The target was a gene transfer agent family protein from Hyphomicrobiales.

Target sequence: MSKPNLKAEFVSEWADGEFLFALKAGQIEELEKICDEGIGKIAFRCFSGTDFTYKHVRETIRLALIGGGMPAVEAERKAKTYIDGCPIDHQGDPFSNLKTARKVLQAVYFGWEDLPPLGEAEAGETPATEPTSETSEQPS

Starting nanobody: QVQLVESGGALVQPGGSLRLSCAASGFTSTDYVRRWYRQAPGKEREWVAGMLSSLDLTSYEDSVKGRFTISRDDARNTVYLQMNSLKPEDTAVYYCNVFGRRNYWGQGTQVTVSS

Predicted structure:
């Protein structure tokens, strides 16, 4: 592929540390099997405010940790500790479970790269990124 | 350079209707999610509706289901939000959004529902 610089992986703070999140082909296939729908629909549900399910959030994070190199038993333990019975989202937490799942699916569906800041073209145009809403920049 | 321009915000009585438009330009890809958000005074911005054009998928926040409809005109790269049976609690600045590798916002259009 002539555009290998777009990554389906990233490092982010979550739960009790900083982790590599990567949904690779095997993890994507497993996620689709667990959710009984294709990756496009899974991603859309998670991008869409309230159209996702608990399973979408939990399994996206768990499988992305595995794809990033975490042993499967440890990924399950962290999901039990930091997702099961925990808030899906908290407005003051940029690293909530929901926001983390969204970032994983954004990376898978659109790619992830270090993009230049938009500030010079959009300096007065948008609020900062917030949990279920992204910052607004220039109109398109 | 991506640009989003909302229009159609107005003052309307309860029970009325409005159609918001969001014209987009500067895109080099058609595979993105179009979303509408709103922000009432003193509240956080909240998601209202979304659509993924490539898969013809739409979704709505529960409080607007059955009253609001998101639609598109691909030839004009424009997304609409048809808002029916408007209530005072729908009063907000409405923002359109393009979500892909980056997250782009319009400047917002004010909708006021008041007698």
């Amino acid at each position: 592929m002539s555009k290998p610089n777009l990554k389906a992986e990233f490092v982010s703070e979550w739960a009790d540390g900083e982790f590599l999140f990567a949904l690779k082909a095997g993890q994507i296939e497993e996620l689709e099997k667990i959710c009984d729908e294709g990756i496009g629909k899974i991603a859309f549900r998670c991008f869409s405010g309230t159209d996702f399910t608990y399973k979408h959030v939990r399994e996206t994070i768990r499988l992305a940790l595995i794809g990033g190199g975490m042993p499967a038993v440890e990924a399950e333990r962290k999901a039990k500790t930091y997702i099961d019975g925990c808030p899906i989202d908290h407005q003051g937490d940029p690293f909530s479970n929901l926001k983390t799942a969204r970032k994983v699916l954004q990376a898978v569906y659109f790619g992830w790269e270090d993009l230049p800041p938009l500030g010079e073209a959009e300096a007065g145009e948008t609020p900062a990124t917030e949990p279920t809403s992204e910052t607004s920049e220039q109109p398109s | 350079q991506v640009q989003l321009v909302e229009s159609g915000g107005a003052l309307v009585q309860p029970g009325g209707s409005l159609r918001l438009s969001c014209a987009a330009s500067g895109f080099t890809s058609t595979d993105y999610v179009r979303r509408w958000y709103r922000q009432a005074p003193g509240k956080e911005r909240e998601w209202v509706a979304g659509m993924l054009s490539s898969l013809d998928l739409t979704s709505y926040e529960d409080s607007v289901k059955g009253r609001f409809t998101i639609s598109r005109d691909d030839a004009r790269n424009t997304v609409y939000l048809q808002m029916n049976s408007l209530k005072p609690e729908d009063t907000a600045v409405y923002y359109c959004n393009v979500f892909g590798r980056r997250n782009y916002w319009g400047q917002g259009t004010q909708v006021t529902v008041s007698s």

The site centred on a helical, aromatic surface formed by target Phe44, Phe47, Tyr109 and Phe110, with Gln106 offering a polar foothold. Numbering runs sequentially along each chain, not by an antibody scheme. All structures and outcomes here were computed, not measured.

The first design combined p.Ser59Thr and p.Phe99Tyr. In CDR2, Ser59 lay against target Phe44 and Asp51, while Phe99 in CDR3 met target Phe47, Gln106 and Phe110. The pair was predicted to underperform the starting nanobody by a wide margin. No reliable pose emerged, so I could not tell whether the added methyl or hydroxyl was responsible.

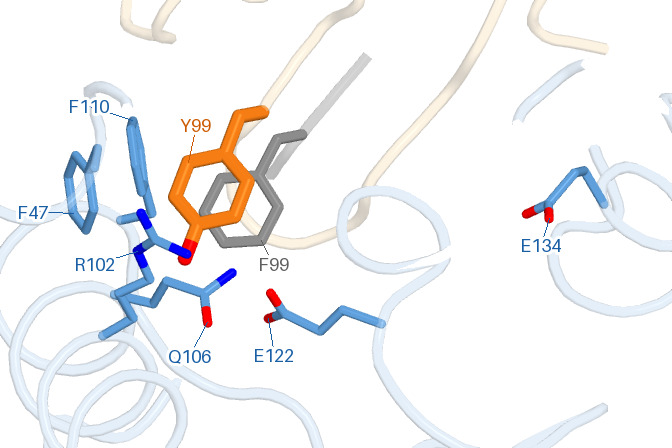
p.Phe99Tyr near target Phe47, Gln106 and Phe110, with the old side chain gray, the new one orange and target residues blue. These views use one predicted model apiece and draw its polar contacts as dashes; the discussion ignores those that don't recur across predictions.

The same binder positions, facing target Phe44 and Phe47 respectively, next received p.Ser59Leu and p.Phe99Gln. Introducing them greatly decreased predicted affinity and left the binding mode uncertain. A polar amide may have been a poor substitute for a ring among aromatics.

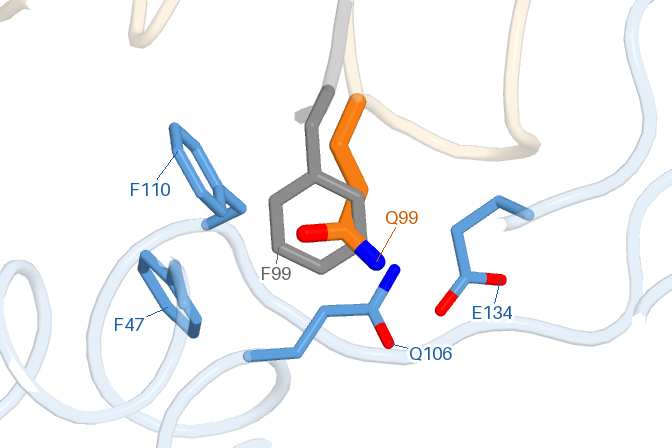
p.Phe99Gln laid onto the earlier pose, near target Phe47, Gln106 and Phe110.

The replacement p.Gly100Asn changed a CDR3 glycine whose backbone hydrogen-bonded to target Gln106. It was expected to weaken binding severely, and the nanobody could not be placed convincingly. The loop probably needed glycine's small size or backbone freedom.

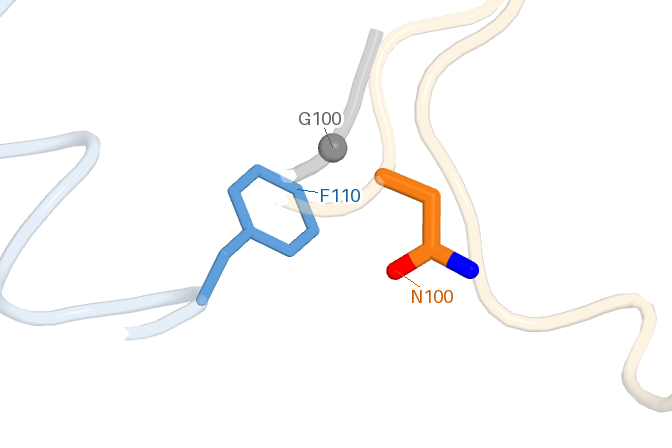
p.Gly100Asn laid onto the earlier pose, beside target Phe110.

In CDR2, p.Leu52Tyr and p.Leu55Gly replaced one leucine resting on target Phe44 and Tyr109 and another on target Gly40. Modelled affinity fell sharply, with no dependable pose. Enlarging one side chain while removing its neighbour may have unsettled the loop.

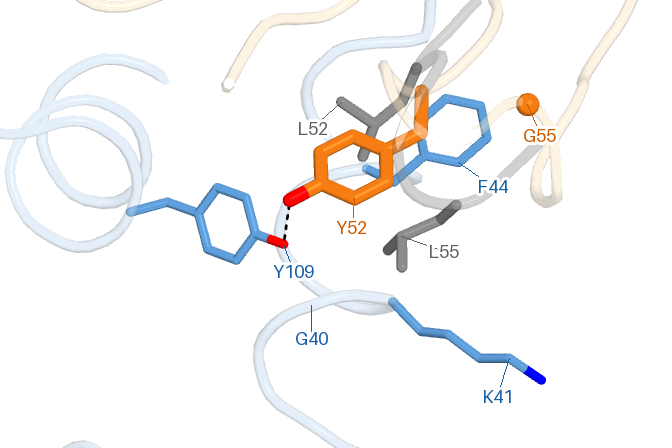
p.Leu52Tyr and p.Leu55Gly near target Gly40, Phe44 and Tyr109.

Next came p.Val33Thr and p.Phe99Met. Val33 in CDR1 touched target Phe44 and Phe47, sharing the latter with binder Phe99. This design was predicted to fall far short of the current lead, and its placement was unresolved. A hydroxyl against those rings could have been costly, though the methionine might also have contributed.

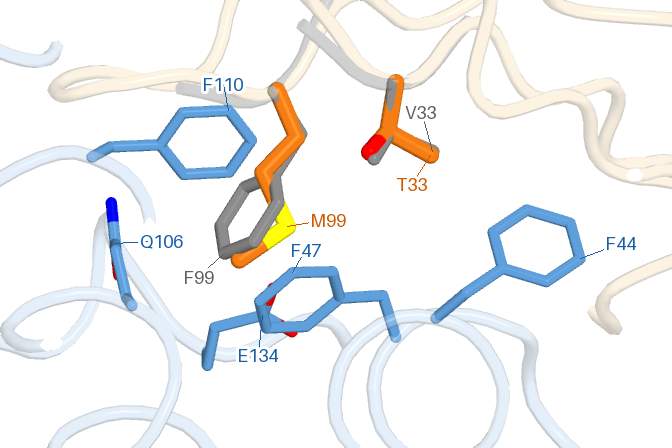
p.Val33Thr and p.Phe99Met near target Phe44, Phe47 and Phe110.

The pair p.Phe27His and p.Arg101Lys altered a CDR1 residue without lasting target contact and a CDR3 arginine lying on target Leu6 and Phe110. Together they decreased predicted affinity. The pose shifted, and lysine retained only Phe110, perhaps because it offered less reach and surface.

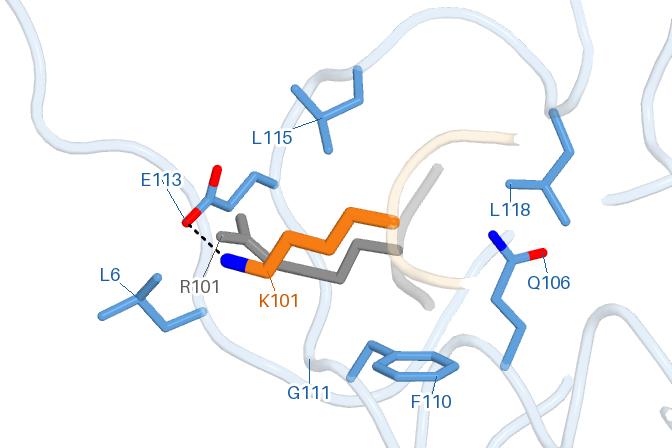
p.Arg101Lys near target Leu6, Phe110 and Glu113.

Tried alone, p.Leu52Tyr again replaced the leucine on target Phe44 and Tyr109. It was expected to weaken binding. Tyrosine kept both partners in a shifted pose, so the contacts did not explain the loss.

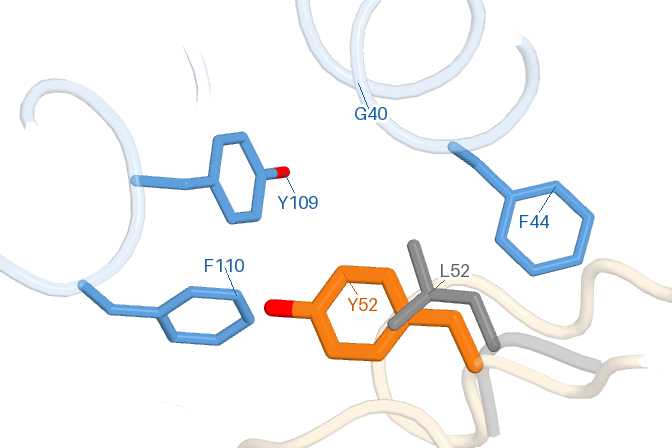
p.Leu52Tyr near target Phe44 and Tyr109.

In CDR3, p.Phe99Leu and p.Asn103Glu changed the ring against target Phe47, Gln106 and Phe110, and an asparagine hydrogen-bonded to the backbone of target Glu134. Predicted affinity rose, and both replacements were carried forward as the current lead. In the altered pose, Leu99 kept Phe47 and Gln106, while Glu103 only grazed target Ser133, Glu134 and Ser136. A smaller hydrophobe may have seated the loop better, but neither replacement was tested alone.

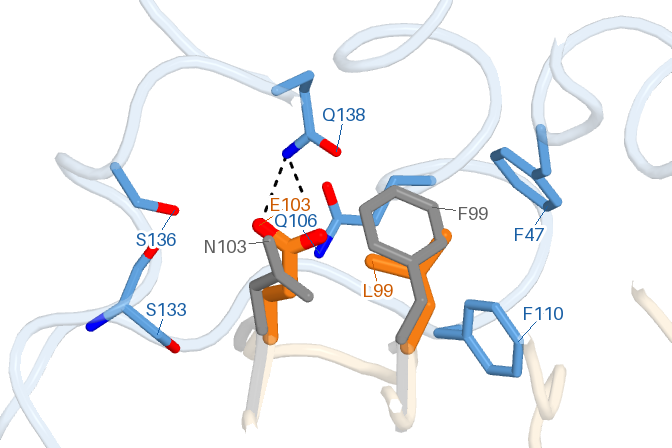
p.Phe99Leu and p.Asn103Glu near target Phe47, Gln106 and Ser133, with the old binder laid onto the new pose.

On that background, p.Leu57Met and p.Leu99Tyr replaced a CDR2 leucine on target Lys41 and Phe44 and the new leucine on target Phe47 and Gln106. The design was predicted to underperform the current lead. Both positions kept their partners, and hydrogen bonds formed from Tyr99 to target Gln106 and from binder Ser54 to target Tyr109. However, binder Val33 lost target Phe44 and Phe110 as the pose moved, which possibly outweighed those gains.

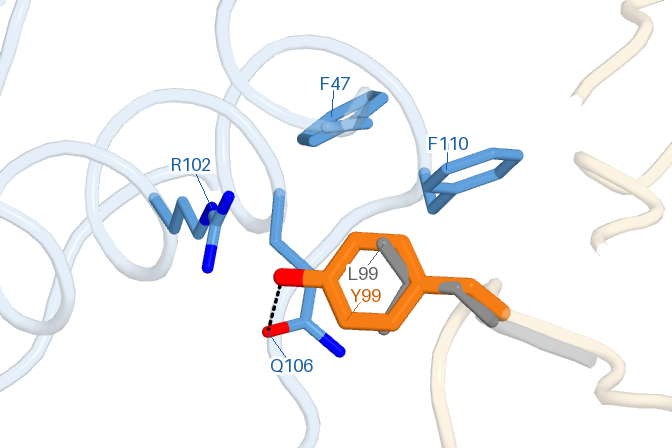
p.Leu99Tyr near target Phe47, Gln106 and Phe110.

Another design joined p.Thr28Ser, at a CDR1 position without a regular partner, to p.Leu52Phe, facing target Phe44 and Tyr109. Introducing them left predicted affinity about unchanged, and neither was kept. Phe52 additionally reached target Phe110, while binder Ser59 lost a hydrogen bond to target Asp51. Those effects may have cancelled.

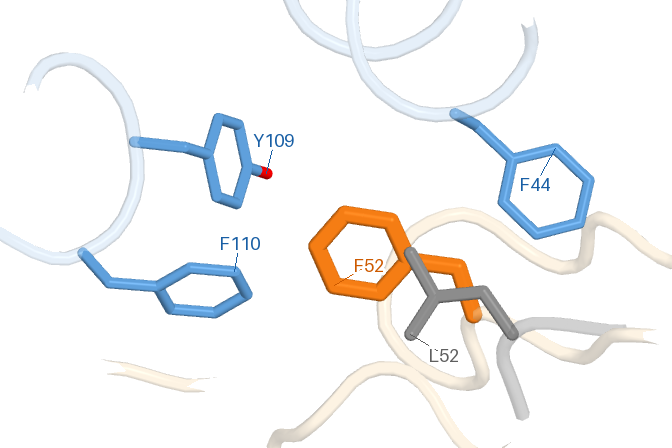
p.Leu52Phe near target Phe44, Tyr109 and Phe110.

The replacement p.Gly26Asp put a charge at a CDR1 position that made no persistent target contact. It was expected to leave binding much as it was, and was not retained. Although the pose moved, aspartate found no steady partner either, which probably explained the indifference.

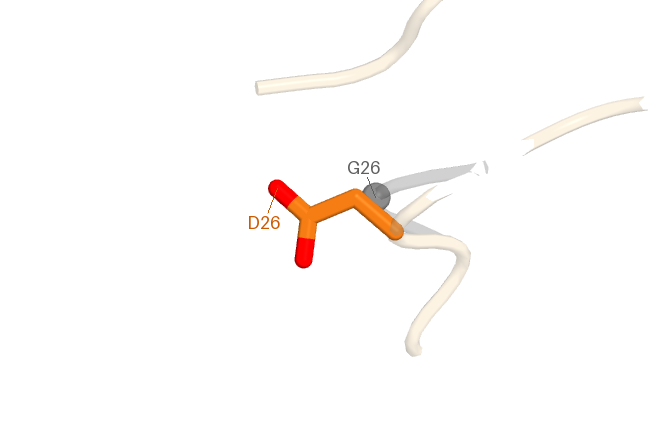
p.Gly26Asp with the old binder laid onto the new pose and no target residue close enough to draw.

Back in CDR2, p.Leu55Phe and p.Ser59Asn changed the leucine on target Gly40 and the serine that touched target Phe44 and hydrogen-bonded to Asp51. Computed affinity fell relative to the current lead. Phe55 met target Tyr109 instead, and Asn59 kept Phe44 but bonded to the backbone of target Ser48. Binder Val33 lost Phe44, suggesting that the rearrangement disturbed the central packing.

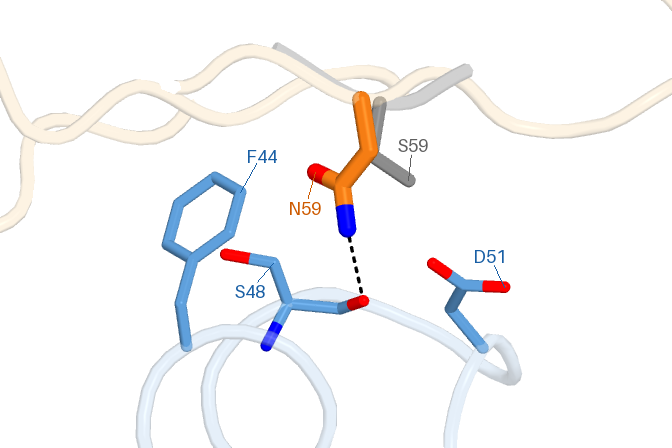
p.Ser59Asn near target Phe44, Ser48 and Asp51.

The pair p.Met51Tyr and p.Leu99Gln replaced a CDR2 methionine that just brushed target Phe44 and the leucine on target Phe47 and Gln106. It was predicted to trail the current lead badly and gave no trustworthy pose. Glutamine again looked ill-suited to this hydrophobic spot, although the bulky tyrosine clouded that reading.

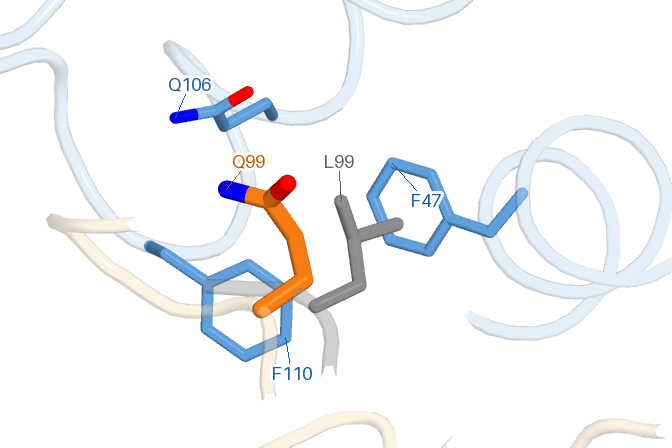
p.Leu99Gln near target Phe47, Gln106 and Phe110.

Then came p.Arg101Pro and p.Glu103Arg. In the current lead, Arg101 contacted target Leu6, Phe110 and Gly111, formed a salt bridge with Glu113 and bonded through its backbone to Gln106, while Glu103 skimmed the target's tail. These replacements greatly decreased predicted affinity, leaving no credible pose. Proline lacks an amide hydrogen and restricts the backbone, so it may have disrupted the Gln106 bond, though the charge reversal could also have mattered.

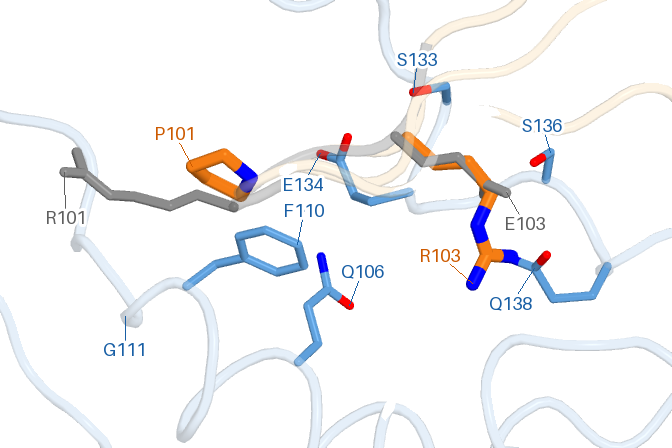
p.Arg101Pro and p.Glu103Arg laid onto the earlier pose, near target Gln106, Phe110 and Glu134.

With p.Asp31Gly and p.Leu52Val, the changes fell on a CDR1 aspartate in glancing contact with target Tyr109 and Phe110, and the leucine spanning target Phe44 and Tyr109. They were expected to weaken binding greatly. Val52 reached only Phe44, and binder Val33 lost target Phe44 and Phe110, although binder Tyr32 gained Phe110. Valine was plausibly too short, and glycine may have loosened CDR1.

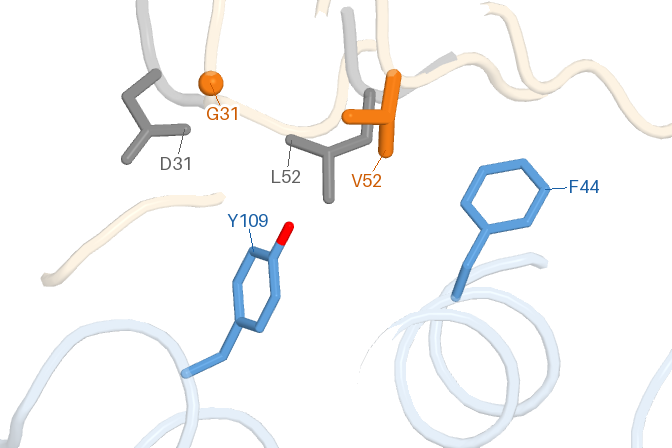
p.Leu52Val and p.Asp31Gly near target Phe44 and Tyr109.

The single replacement p.Arg101Phe exchanged the arginine that lay across target Leu6, Phe110 and Gly111 and paired with Glu113. Predicted affinity rose, making this the current lead. Phe101 packed against target Pro4, Leu6, Phe110 and Glu113 and kept the backbone bond to Gln106. In the shifted pose, binder Arg102 took over the salt bridge and binder Tyr32 gained target Phe110, while binder Ser59 lost its bond to target Asp51. The ring probably suited this largely nonpolar patch better.

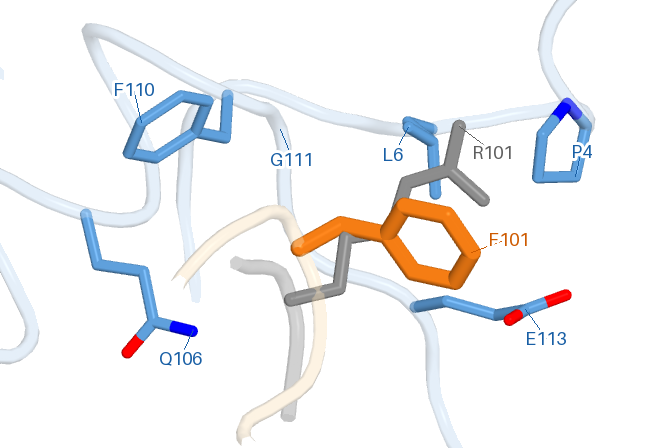
p.Arg101Phe near target Pro4, Leu6, Phe110 and Glu113.

From there, p.Leu99Ile and p.Phe101Ala changed the leucine on target Phe47 and Gln106 and the ring covering that patch. The design was predicted to underperform the current lead heavily. Ile99 kept its partners, but Ala101 retained only the backbone bond, and binder Tyr32 left target Phe110. Lost packing seemed the likelier cause, despite binder Ser59 regaining its bond to target Asp51.

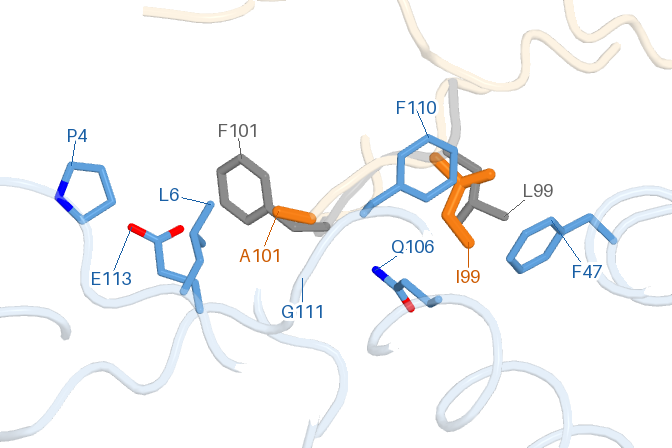
p.Phe101Ala and p.Leu99Ile near target Pro4, Leu6, Phe47 and Phe110.

The pair p.Gly50Leu and p.Glu103Pro altered a CDR2 glycine in faint contact with target Phe44 and a glutamate that now had no consistent partner. Introducing them sharply decreased predicted affinity. Without a reliable pose, I could only suspect crowding near Phe44 or a distorted CDR3 backbone.

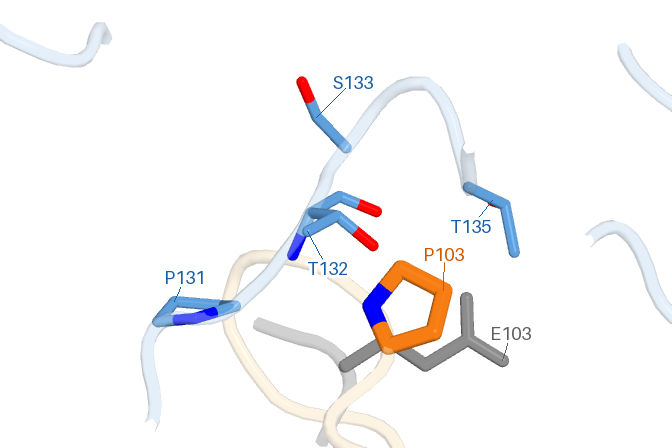
p.Glu103Pro laid onto the earlier pose, near target Pro131, Thr132 and Ser133.

The best design overall carried p.Phe99Leu, p.Arg101Phe and p.Asn103Glu. It was predicted to bind far better than the starting nanobody, with moderate confidence in the modelled interface.

Final nanobody: QVQLVESGGALVQPGGSLRLSCAASGFTSTDYVRRWYRQAPGKEREWVAGMLSSLDLTSYEDSVKGRFTISRDDARNTVYLQMNSLKPEDTAVYYCNVLGFREYWGQGTQVTVSS

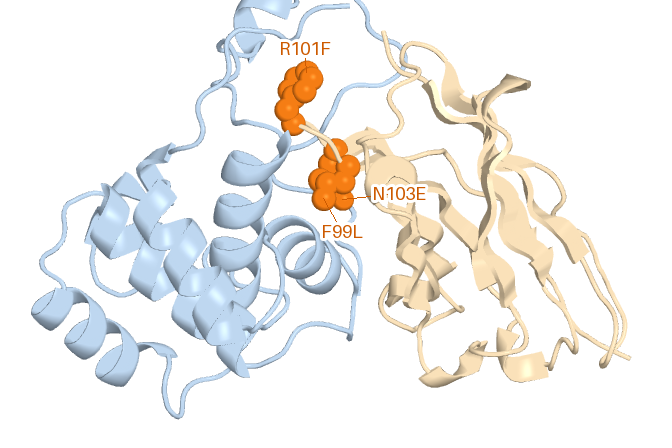
The final complex, with the target pale blue, the binder pale orange and side chains differing from the start as orange spheres.

Overall, the predictions favored hydrophobic cover for target Phe44, Phe47, Tyr109 and Phe110, supplied by binder Tyr32, Val33, Leu52, Leu57, Leu99 and Phe101. The clearest preferences, each isolated by a single replacement, were phenylalanine over arginine at 101, glycine over asparagine at 100 and leucine over tyrosine at 52. Paired replacements suggested leucine at 99 and tolerance for phenylalanine at 52. Polar anchors ran from the binder backbone at 100 and 101 to target Gln106, from binder Arg35 to the backbone of target Phe47, and from binder Arg102 to target Glu113. The predictions disfavored designs with polar side chains at 99, short ones at 52 or 101, or proline at 101 or 103, and new hydrogen bonds did not rescue a design in which binder Val33 had slipped off target Phe44.